# Editing a minibinder against a winged helix-turn-helix regulator

The starting design is a 75-residue minibinder with a leading loop and two helices. Its target is a winged helix-turn-helix transcriptional regulator from Eubacteriales, possibly just one domain of it.

Target sequence: MKNNFWNMLKEVESAYNFHRRKVMNKYSLSAIEVDVMLFLANNGGLNTAADIVSVRKISKSHVSLATDELYKKGYICKKVDSANRKRICLFITPKADEIVRYGQEQQEEFMKKIGDGFSEDEKRQFFDSFDRIIDNVRRFYNVKPKESTD

Starting binder: HKKKSSSSKKKSFYKFILKFKKEALKLGQQLADLYDKVENSGSDDEEAKKEVEKKIKEFLEGLEYFRYLFKINLN

Computed backbone of the complex, before any changes:
């Protein structure tokens, strides 16, 4: 099957990875550790491992390993939710403030490169078109998890 | 001696985005054709069905990954 979709996606990913690697190298963090930290910094109100798995589509095991390492390094802390003792909330610590600031600057540089010449409305229209493609694929090809017998 | 202009940059990136959307639709059609072929030629071939479902899942994951990367700073 021939198409350029995967090659073009790889080009976008490589551009993002260039900026993410600067954060990884400067602070000795893995790619997923950077992803987890910046997720927590950028998504107020979404701060559990389940939230990261759901939004970022990173496996539960990879998120667990990354949060454990960030906790050991003192970059995040864990607090049990007083309303639900099974809910463990993750928070960026002040020790990580410089890393978060630098990481956010790198994300802004990435968006500056890839969004150059686009208005905010043009970016929104593009995202809306892509969301429709995703919805159409799900709807028209009936992509569902295979159910177990019984 | 030509100078690059903002209009030239916008056309280049706009061309990339249009091409990327076109390639996504092309892959979607190729997967639709493959899905129909497997469903019509052999309903009992579970390996072929699983392979097509895997490719469709991978395509959806790729679309969602691109959406994430491009929307990183919109929120």
């Amino acid at each position: 099957m021939k198409n350029n979709f995967w090659n073009m996606l790889k080009e976008v990913e490589s551009a993002y990875n260039f900026h993410r690697r600067k954060v990884m190298n400067k602070y000795s963090l893995s790619a997923i550790e950077v992803d987890v930290m910046l997720f927590l910094a950028n998504n107020g109100g979404l701060n559990t491992a389940a939230d990261i798995v759901s939004v970022r589509k990173i496996s539960k095991s990879h998120v667990s390993l990354a949060t454990d390492e960030l906790y050991k390094k003192g970059y995040i802390c864990k607090k049990v939710d007083s309303a639900n003792r099974k809910r463990i909330c993750l928070f960026i610590t002040p020790k990580a403030d410089e890393i978060v600031r630098y990481g956010q600057e790198q994300q802004e540089e990435f968006m500056k490169k890839i969004g150059d010449g686009f208005s905010e409305d043009e970016k929104r229209q593009f995202f809306d078109s892509f969301d429709r493609i995703i919805d159409n694929v799900r709807r028209f090809y009936n992509v569902k998890p295979k159910e177990s017998t019984d | 001696h030509k100078k690059k202009s903002s209009s030239s940059k916008k056309k280049s990136f706009y061309k990339f985005i249009l091409k990327f959307k076109k390639e996504a639709l092309k892959l979607g059609q190729q997967l639709a054709d493959l899905y129909d072929k497997v469903e019509n030629s052999g309903s009992d071939d579970e390996e072929a069905k699983k392979e097509v479902e895997k490719k469709i899942k991978e395509f959806l994951e790729g679309l969602e990954y691109f959406r994430y990367l491009f929307k990183i700073n919109l929120n």

Both binder helices lie against a largely hydrophobic surface that includes the target's F5, M8, L9, F126, F130 and I134. Alongside it, binder E64 and R67 form salt bridges with target R138 and D131.

All structures and binding changes described here are computer predictions rather than observations. Each round edits the baseline, meaning the best binder so far.

## Round 1

What do F13G and F20A do, given that F13 rests on the target's I114 and F118, and F20 on its F5, M8, L9 and F130?

Predicted affinity falls sharply, and the binder has no reliable placement. Removing both aromatic rings probably costs too much hydrophobic packing, though this round cannot apportion the loss. The starting design remains the baseline.

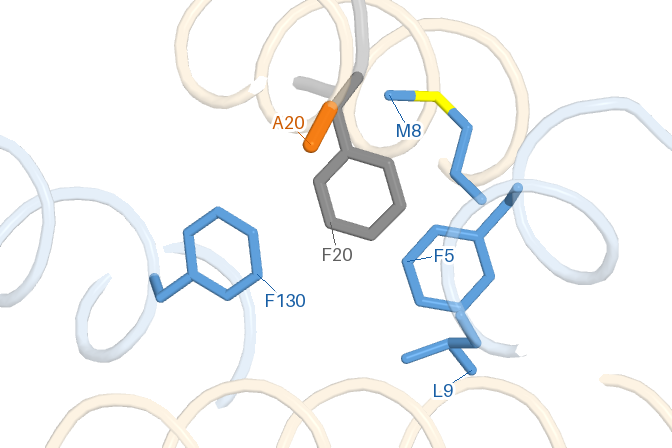
F20A beside target F5, M8, L9 and F130, with the old side chain gray, the new one orange and target residues blue. Here and below, any dashes link polar atoms that lie close in one sampled model; the discussion ignores those that don't recur across predictions.

## Round 2

What if F13G, which takes the ring away from target I114 and F118, is paired with K71E, where the lysine has no lasting target contact?

The pair comes out ahead in the prediction and becomes the baseline. G13 only grazes target I114, while E71 and binder R67 gain contact with target F127. Since F13G is tolerated here, F20A is the likelier cause of the previous drop.

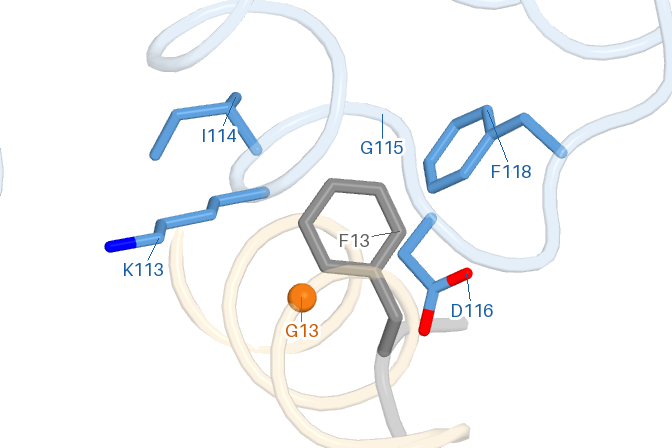
F13G near target I114, D116 and F118.

## Round 3

E23 hydrogen-bonds to the backbone of target N4, A24 touches target F5, K26 brushes target K2, and R67 pairs with target D131. How do E23H, A24Y, K26D and R67F fare?

They rank far lower, with no dependable pose, and are dropped. Phenylalanine cannot keep the salt bridge, and tyrosine may crowd the space that alanine fills.

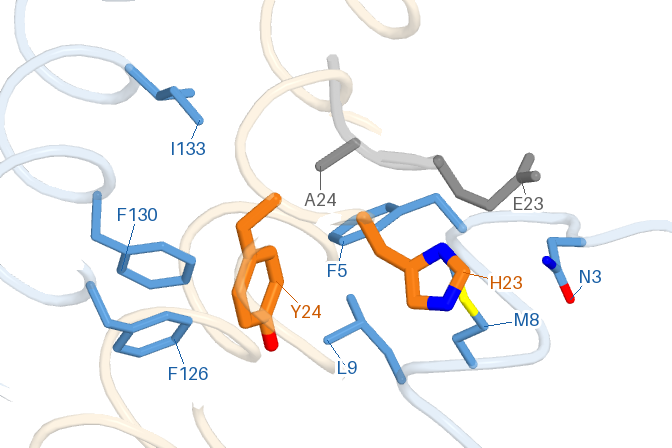
E23H and A24Y near target N3, F5, M8 and F130.

## Round 4

What about E23R, L63M and F66M, when E23 meets the target's N4, F5 and M8, and both L63 and F66 press against its hydrophobic patch around F130?

Predicted affinity is much lower and the binder's position is uncertain, so the baseline stands. Flexible methionines may fill the patch less well, and the charge reversal may disrupt the hydrogen bond to target N4.

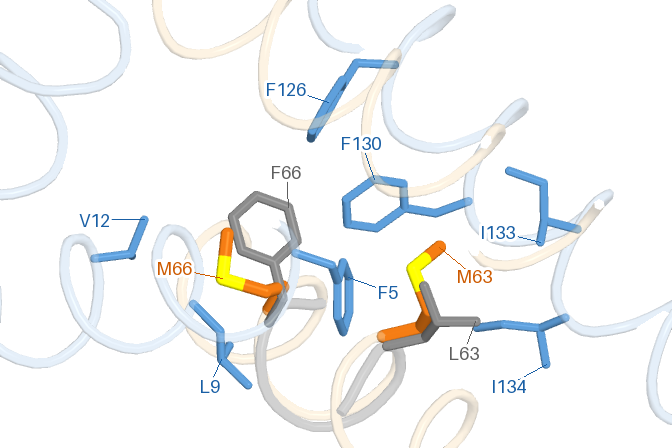
L63M and F66M among target F5, L9, F126 and F130.

## Round 5

K26 only skims target K2, whereas L27 nestles against target N3, F5 and W6. What follows from K26E and L27R?

The variant comes out far behind in the prediction, lacks a convincing pose and is discarded. A plausible cause is arginine's charge arriving where leucine covers aromatic rings, although K26E may contribute.

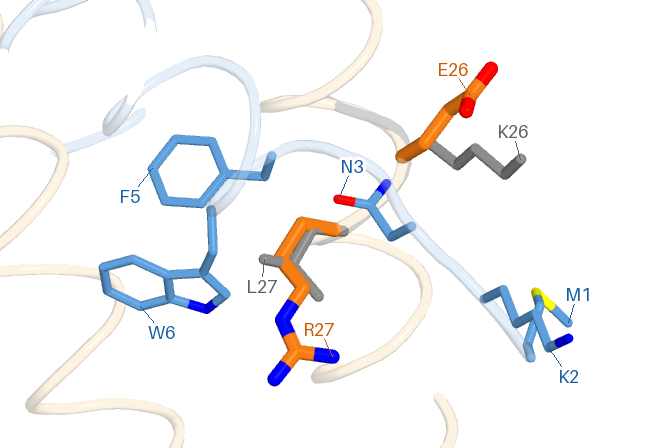
L27R and K26E beside target K2, N3, F5 and W6.

## Round 6

How does the baseline take L25T, L27I, Y68I and F70K? L25 touches target I133, L27 covers target F5 and W6, Y68 hydrogen-bonds to target R56, and F70 lies against target I114, F126 and F127.

These edits are expected to reduce affinity greatly and are not kept. No trustworthy pose emerges. Lysine probably suits the hydrophobic site poorly, and isoleucine lacks tyrosine's hydrogen-bonding hydroxyl.

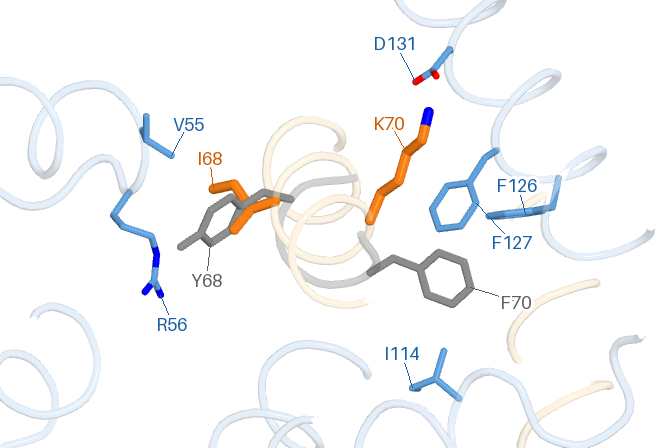
F70K and Y68I, laid onto the earlier design's pose, near target R56, I114 and F127.

## Round 7

What happens with K4F and L69I, where K4 sits in the loop without a steady partner and L69 touches target Y16?

Predicted affinity rises, and both edits carry forward. I69 reaches the target's V12, E13 and F110 as well as Y16, and the backbone of binder I72 gains a hydrogen bond to target Q107. F4 finds no steady partner either, so a snugger fit of the branched isoleucine is plausible, but neither edit is tested alone.

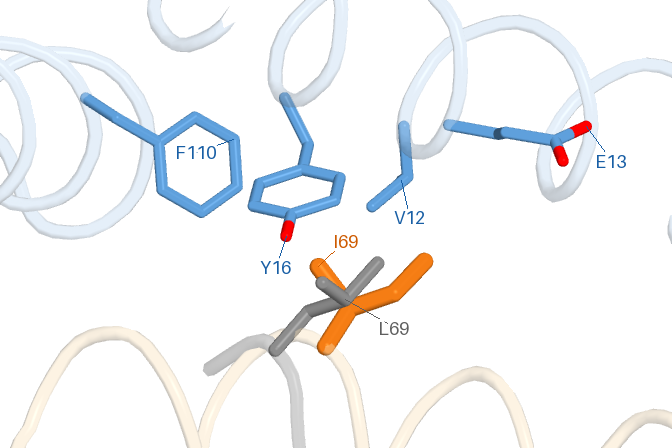
L69I among target V12, E13, Y16 and F110.

## Round 8

Loop residue S6 has no regular target contact, and K26 now hydrogen-bonds to the backbone of target K2. Where do S6V and K26A leave the design?

It ranks about the same, so the baseline is unchanged. V6 touches target I114, while A26 gives up the hydrogen bond. The effects may cancel, or both may be small.

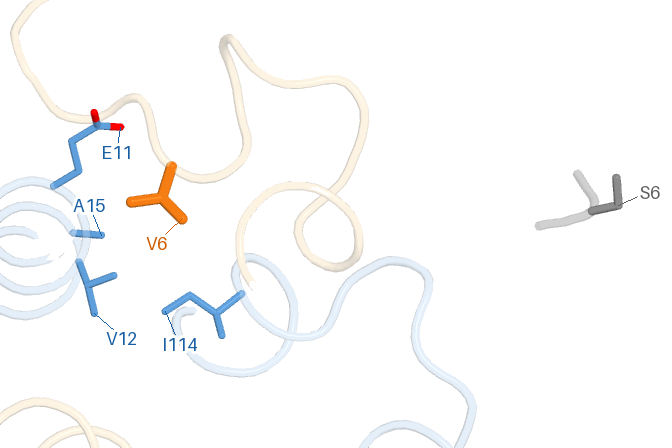
S6V near target E11, V12 and I114, with the old binder laid onto the new pose.

## Round 9

What comes of combining S6V, S7N and Y14K? Neither serine holds on to the target, while Y14 lies against its G117 and F118 and shares a backbone hydrogen bond with its D116.

The combination ranks higher and becomes the baseline. K14 keeps those contacts and adds a salt bridge to target E122, while V6 and N7 make no lasting contact. Lysine may suit this site because its long stem can pack while its tip meets the acid.

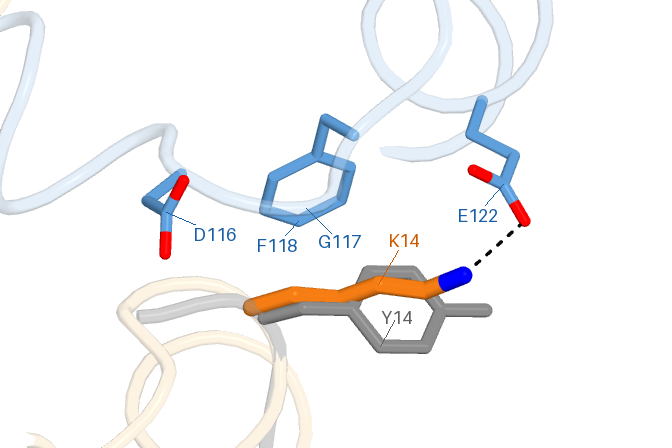
Y14K beside target D116, G117, F118 and E122.

## Round 10

F16 covers the target's M8, E11 and V12, and I69 fits among its V12, E13, Y16 and F110. What is the effect of F16L and I69Y?

Predicted affinity falls steeply, no clear pose is found, and the edits are set aside. Tyrosine may be too bulky for a site that accepts leucine and isoleucine, and L16 may cover less surface than the ring it replaces.

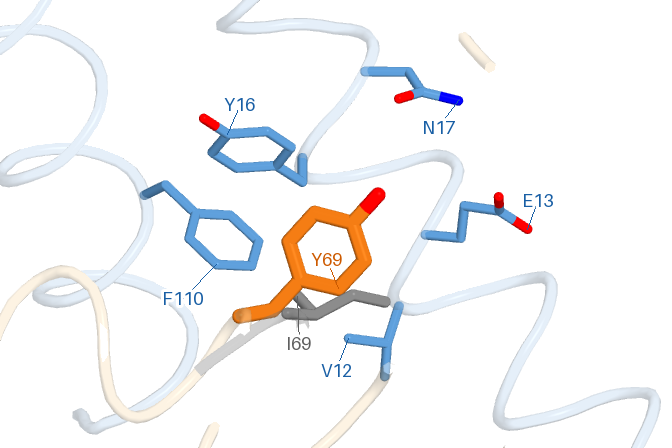
I69Y among target V12, E13, Y16 and F110.

## Round 11

How do G62S and N73Y compare, when G62 lightly touches the target's F5, W6 and L9, and N73 meets its Y16, Q107, F110 and M111?

They come out well behind in the prediction and are dropped. S62 settles against target F5 and W6, but Y73 retains only target M111, and binder Y65 loses its hydrogen bond to target E13. The larger side chains may nudge the second helix out of its fit.

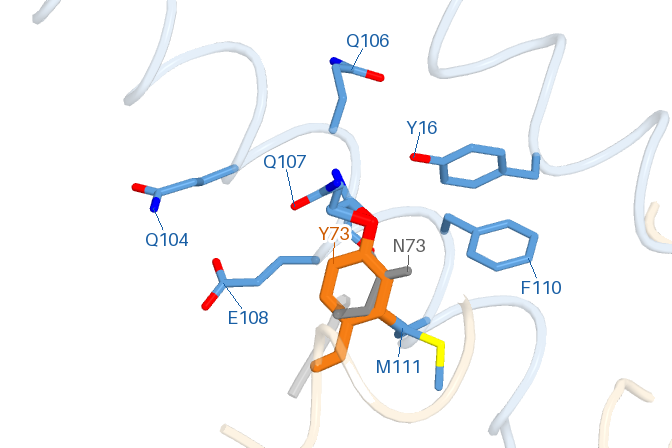
N73Y near target Y16, Q107, F110 and M111, with the old binder laid onto the new pose.

## Round 12

I17 contacts the target's I114, F118 and F126, L27 its N3, F5 and W6, and I56 just reaches its V137. What do I17F, L27P and I56V bring?

The variant ranks much lower and cannot be placed with confidence, so the baseline holds. Proline is a natural suspect because it breaks helical hydrogen bonding, though F17 could also crowd its site.

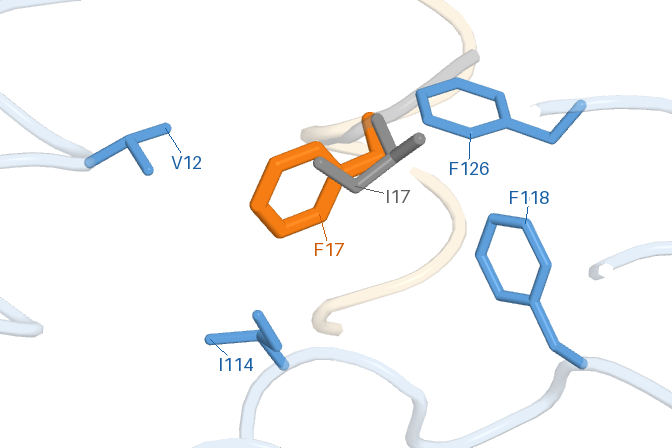
I17F beside target V12, I114, F118 and F126.

## Round 13

What of K19R and F70Y, with K19 lying against target M8 and F70 against target M111, I114 and F127?

Predicted affinity is far lower, and neither edit is kept. Both new residues retain the same partners, so the contacts do not explain the size of the drop. Burying tyrosine's hydroxyl among nonpolar groups is one possible cost.

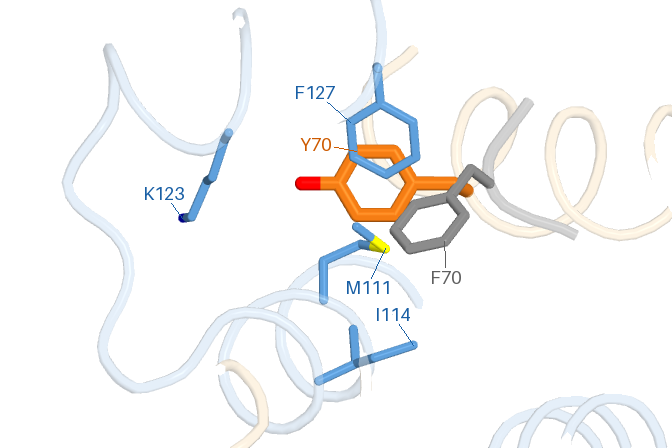
F70Y near target M111, I114, K123 and F127.

## Round 14

F59 and L63 both touch the target's F5 and V137, and L63 also meets its F130, I133 and I134. How does the design respond to F59N and L63M?

The pair is expected to reduce affinity severely, leaves the pose unresolved and is discarded. Polar asparagine probably matches this greasy surface poorly. L63M again accompanies a large loss, but is not isolated.

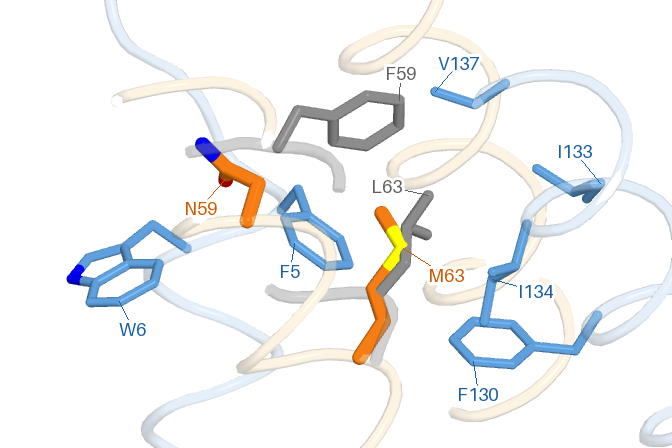
L63M and F59N among target F5, F130, I134 and V137.

## Round 15

What results from I17L, A32M, D36N and F70V? I17 touches the target's I114, F118 and F126, A32 its F140, and F70 its M111, I114 and F127, while D36 has no steady partner.

Together they are expected to enhance affinity, and they form the new baseline. L17 and M32 keep the same partners, V70 holds target M111 and F127 but loses I114, and N36 stays free. Binder Y35 gains contact with target F140, and binder G13 forms a backbone hydrogen bond with target D116. Resizing side chains while keeping them nonpolar may let the helices settle better, though no single edit can be credited.

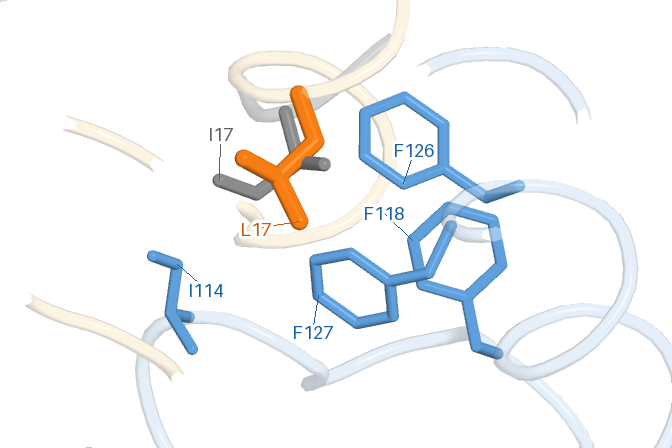
I17L beside target I114, F118, F126 and F127.

## Round 16

F20 sits among the target's F5, M8, L9 and F130, K57 touches its Y141, and L60 its V137 and R138. What do F20H, K57E and L60M change?

Predicted affinity falls a long way, with no reliable pose, and the baseline stays. As in round 1, losing F20 is a likely cause, since histidine is smaller and more polar, but the other edits may share responsibility.

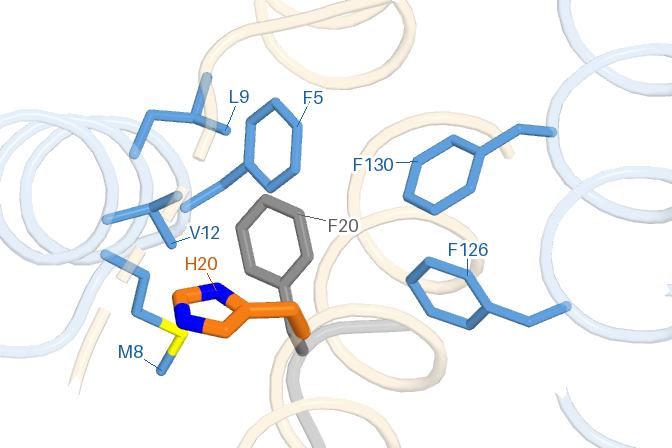
F20H among target F5, M8, L9 and F130.

## What does this target want from a binder?

The best design comes from round 15 and ranks far higher than the start, with a confidently modelled interface. It carries K4F, S6V, S7N, F13G, Y14K, I17L, A32M, D36N, L69I, F70V and K71E.

Final binder: HKKFSVNSKKKSGKKFLLKFKKEALKLGQQLMDLYNKVENSGSDDEEAKKEVEKKIKEFLEGLEYFRYIVEINLN

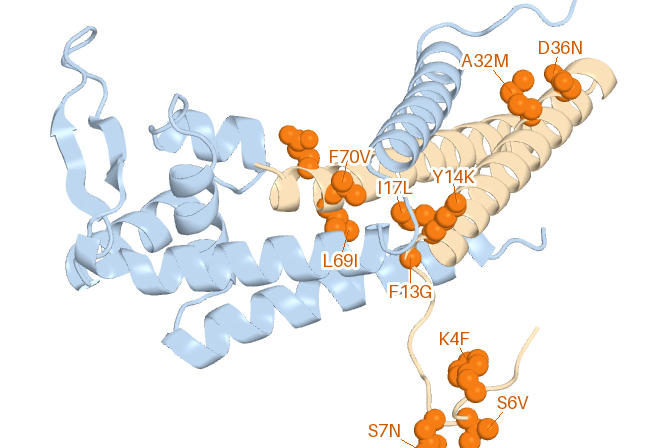
The final complex, with the target pale blue, the binder pale orange and side chains that differ from the start as orange spheres.

The predictions favor a hydrophobic core of binder F16, F20, L27, F59, L63 and F66 against the target's F5, W6, M8, V12 and F130. Around it they favor aliphatic side chains on the binder: leucine at 17, isoleucine at 69 and valine at 70. Position 13 does not appear to need a ring.

At the edges, the favored design pairs binder K14, E64 and R67 with target E122, R138 and D131, respectively. It also keeps hydrogen bonds from binder E23, Y65 and Y68.

Because edits always come in groups, the cautions are inferences. The predictions disfavor variants that put polar or charged groups at binder positions 20, 27, 59 or 70, shrink F20, place tyrosine at 24, 69 or 73, or introduce proline into the first helix.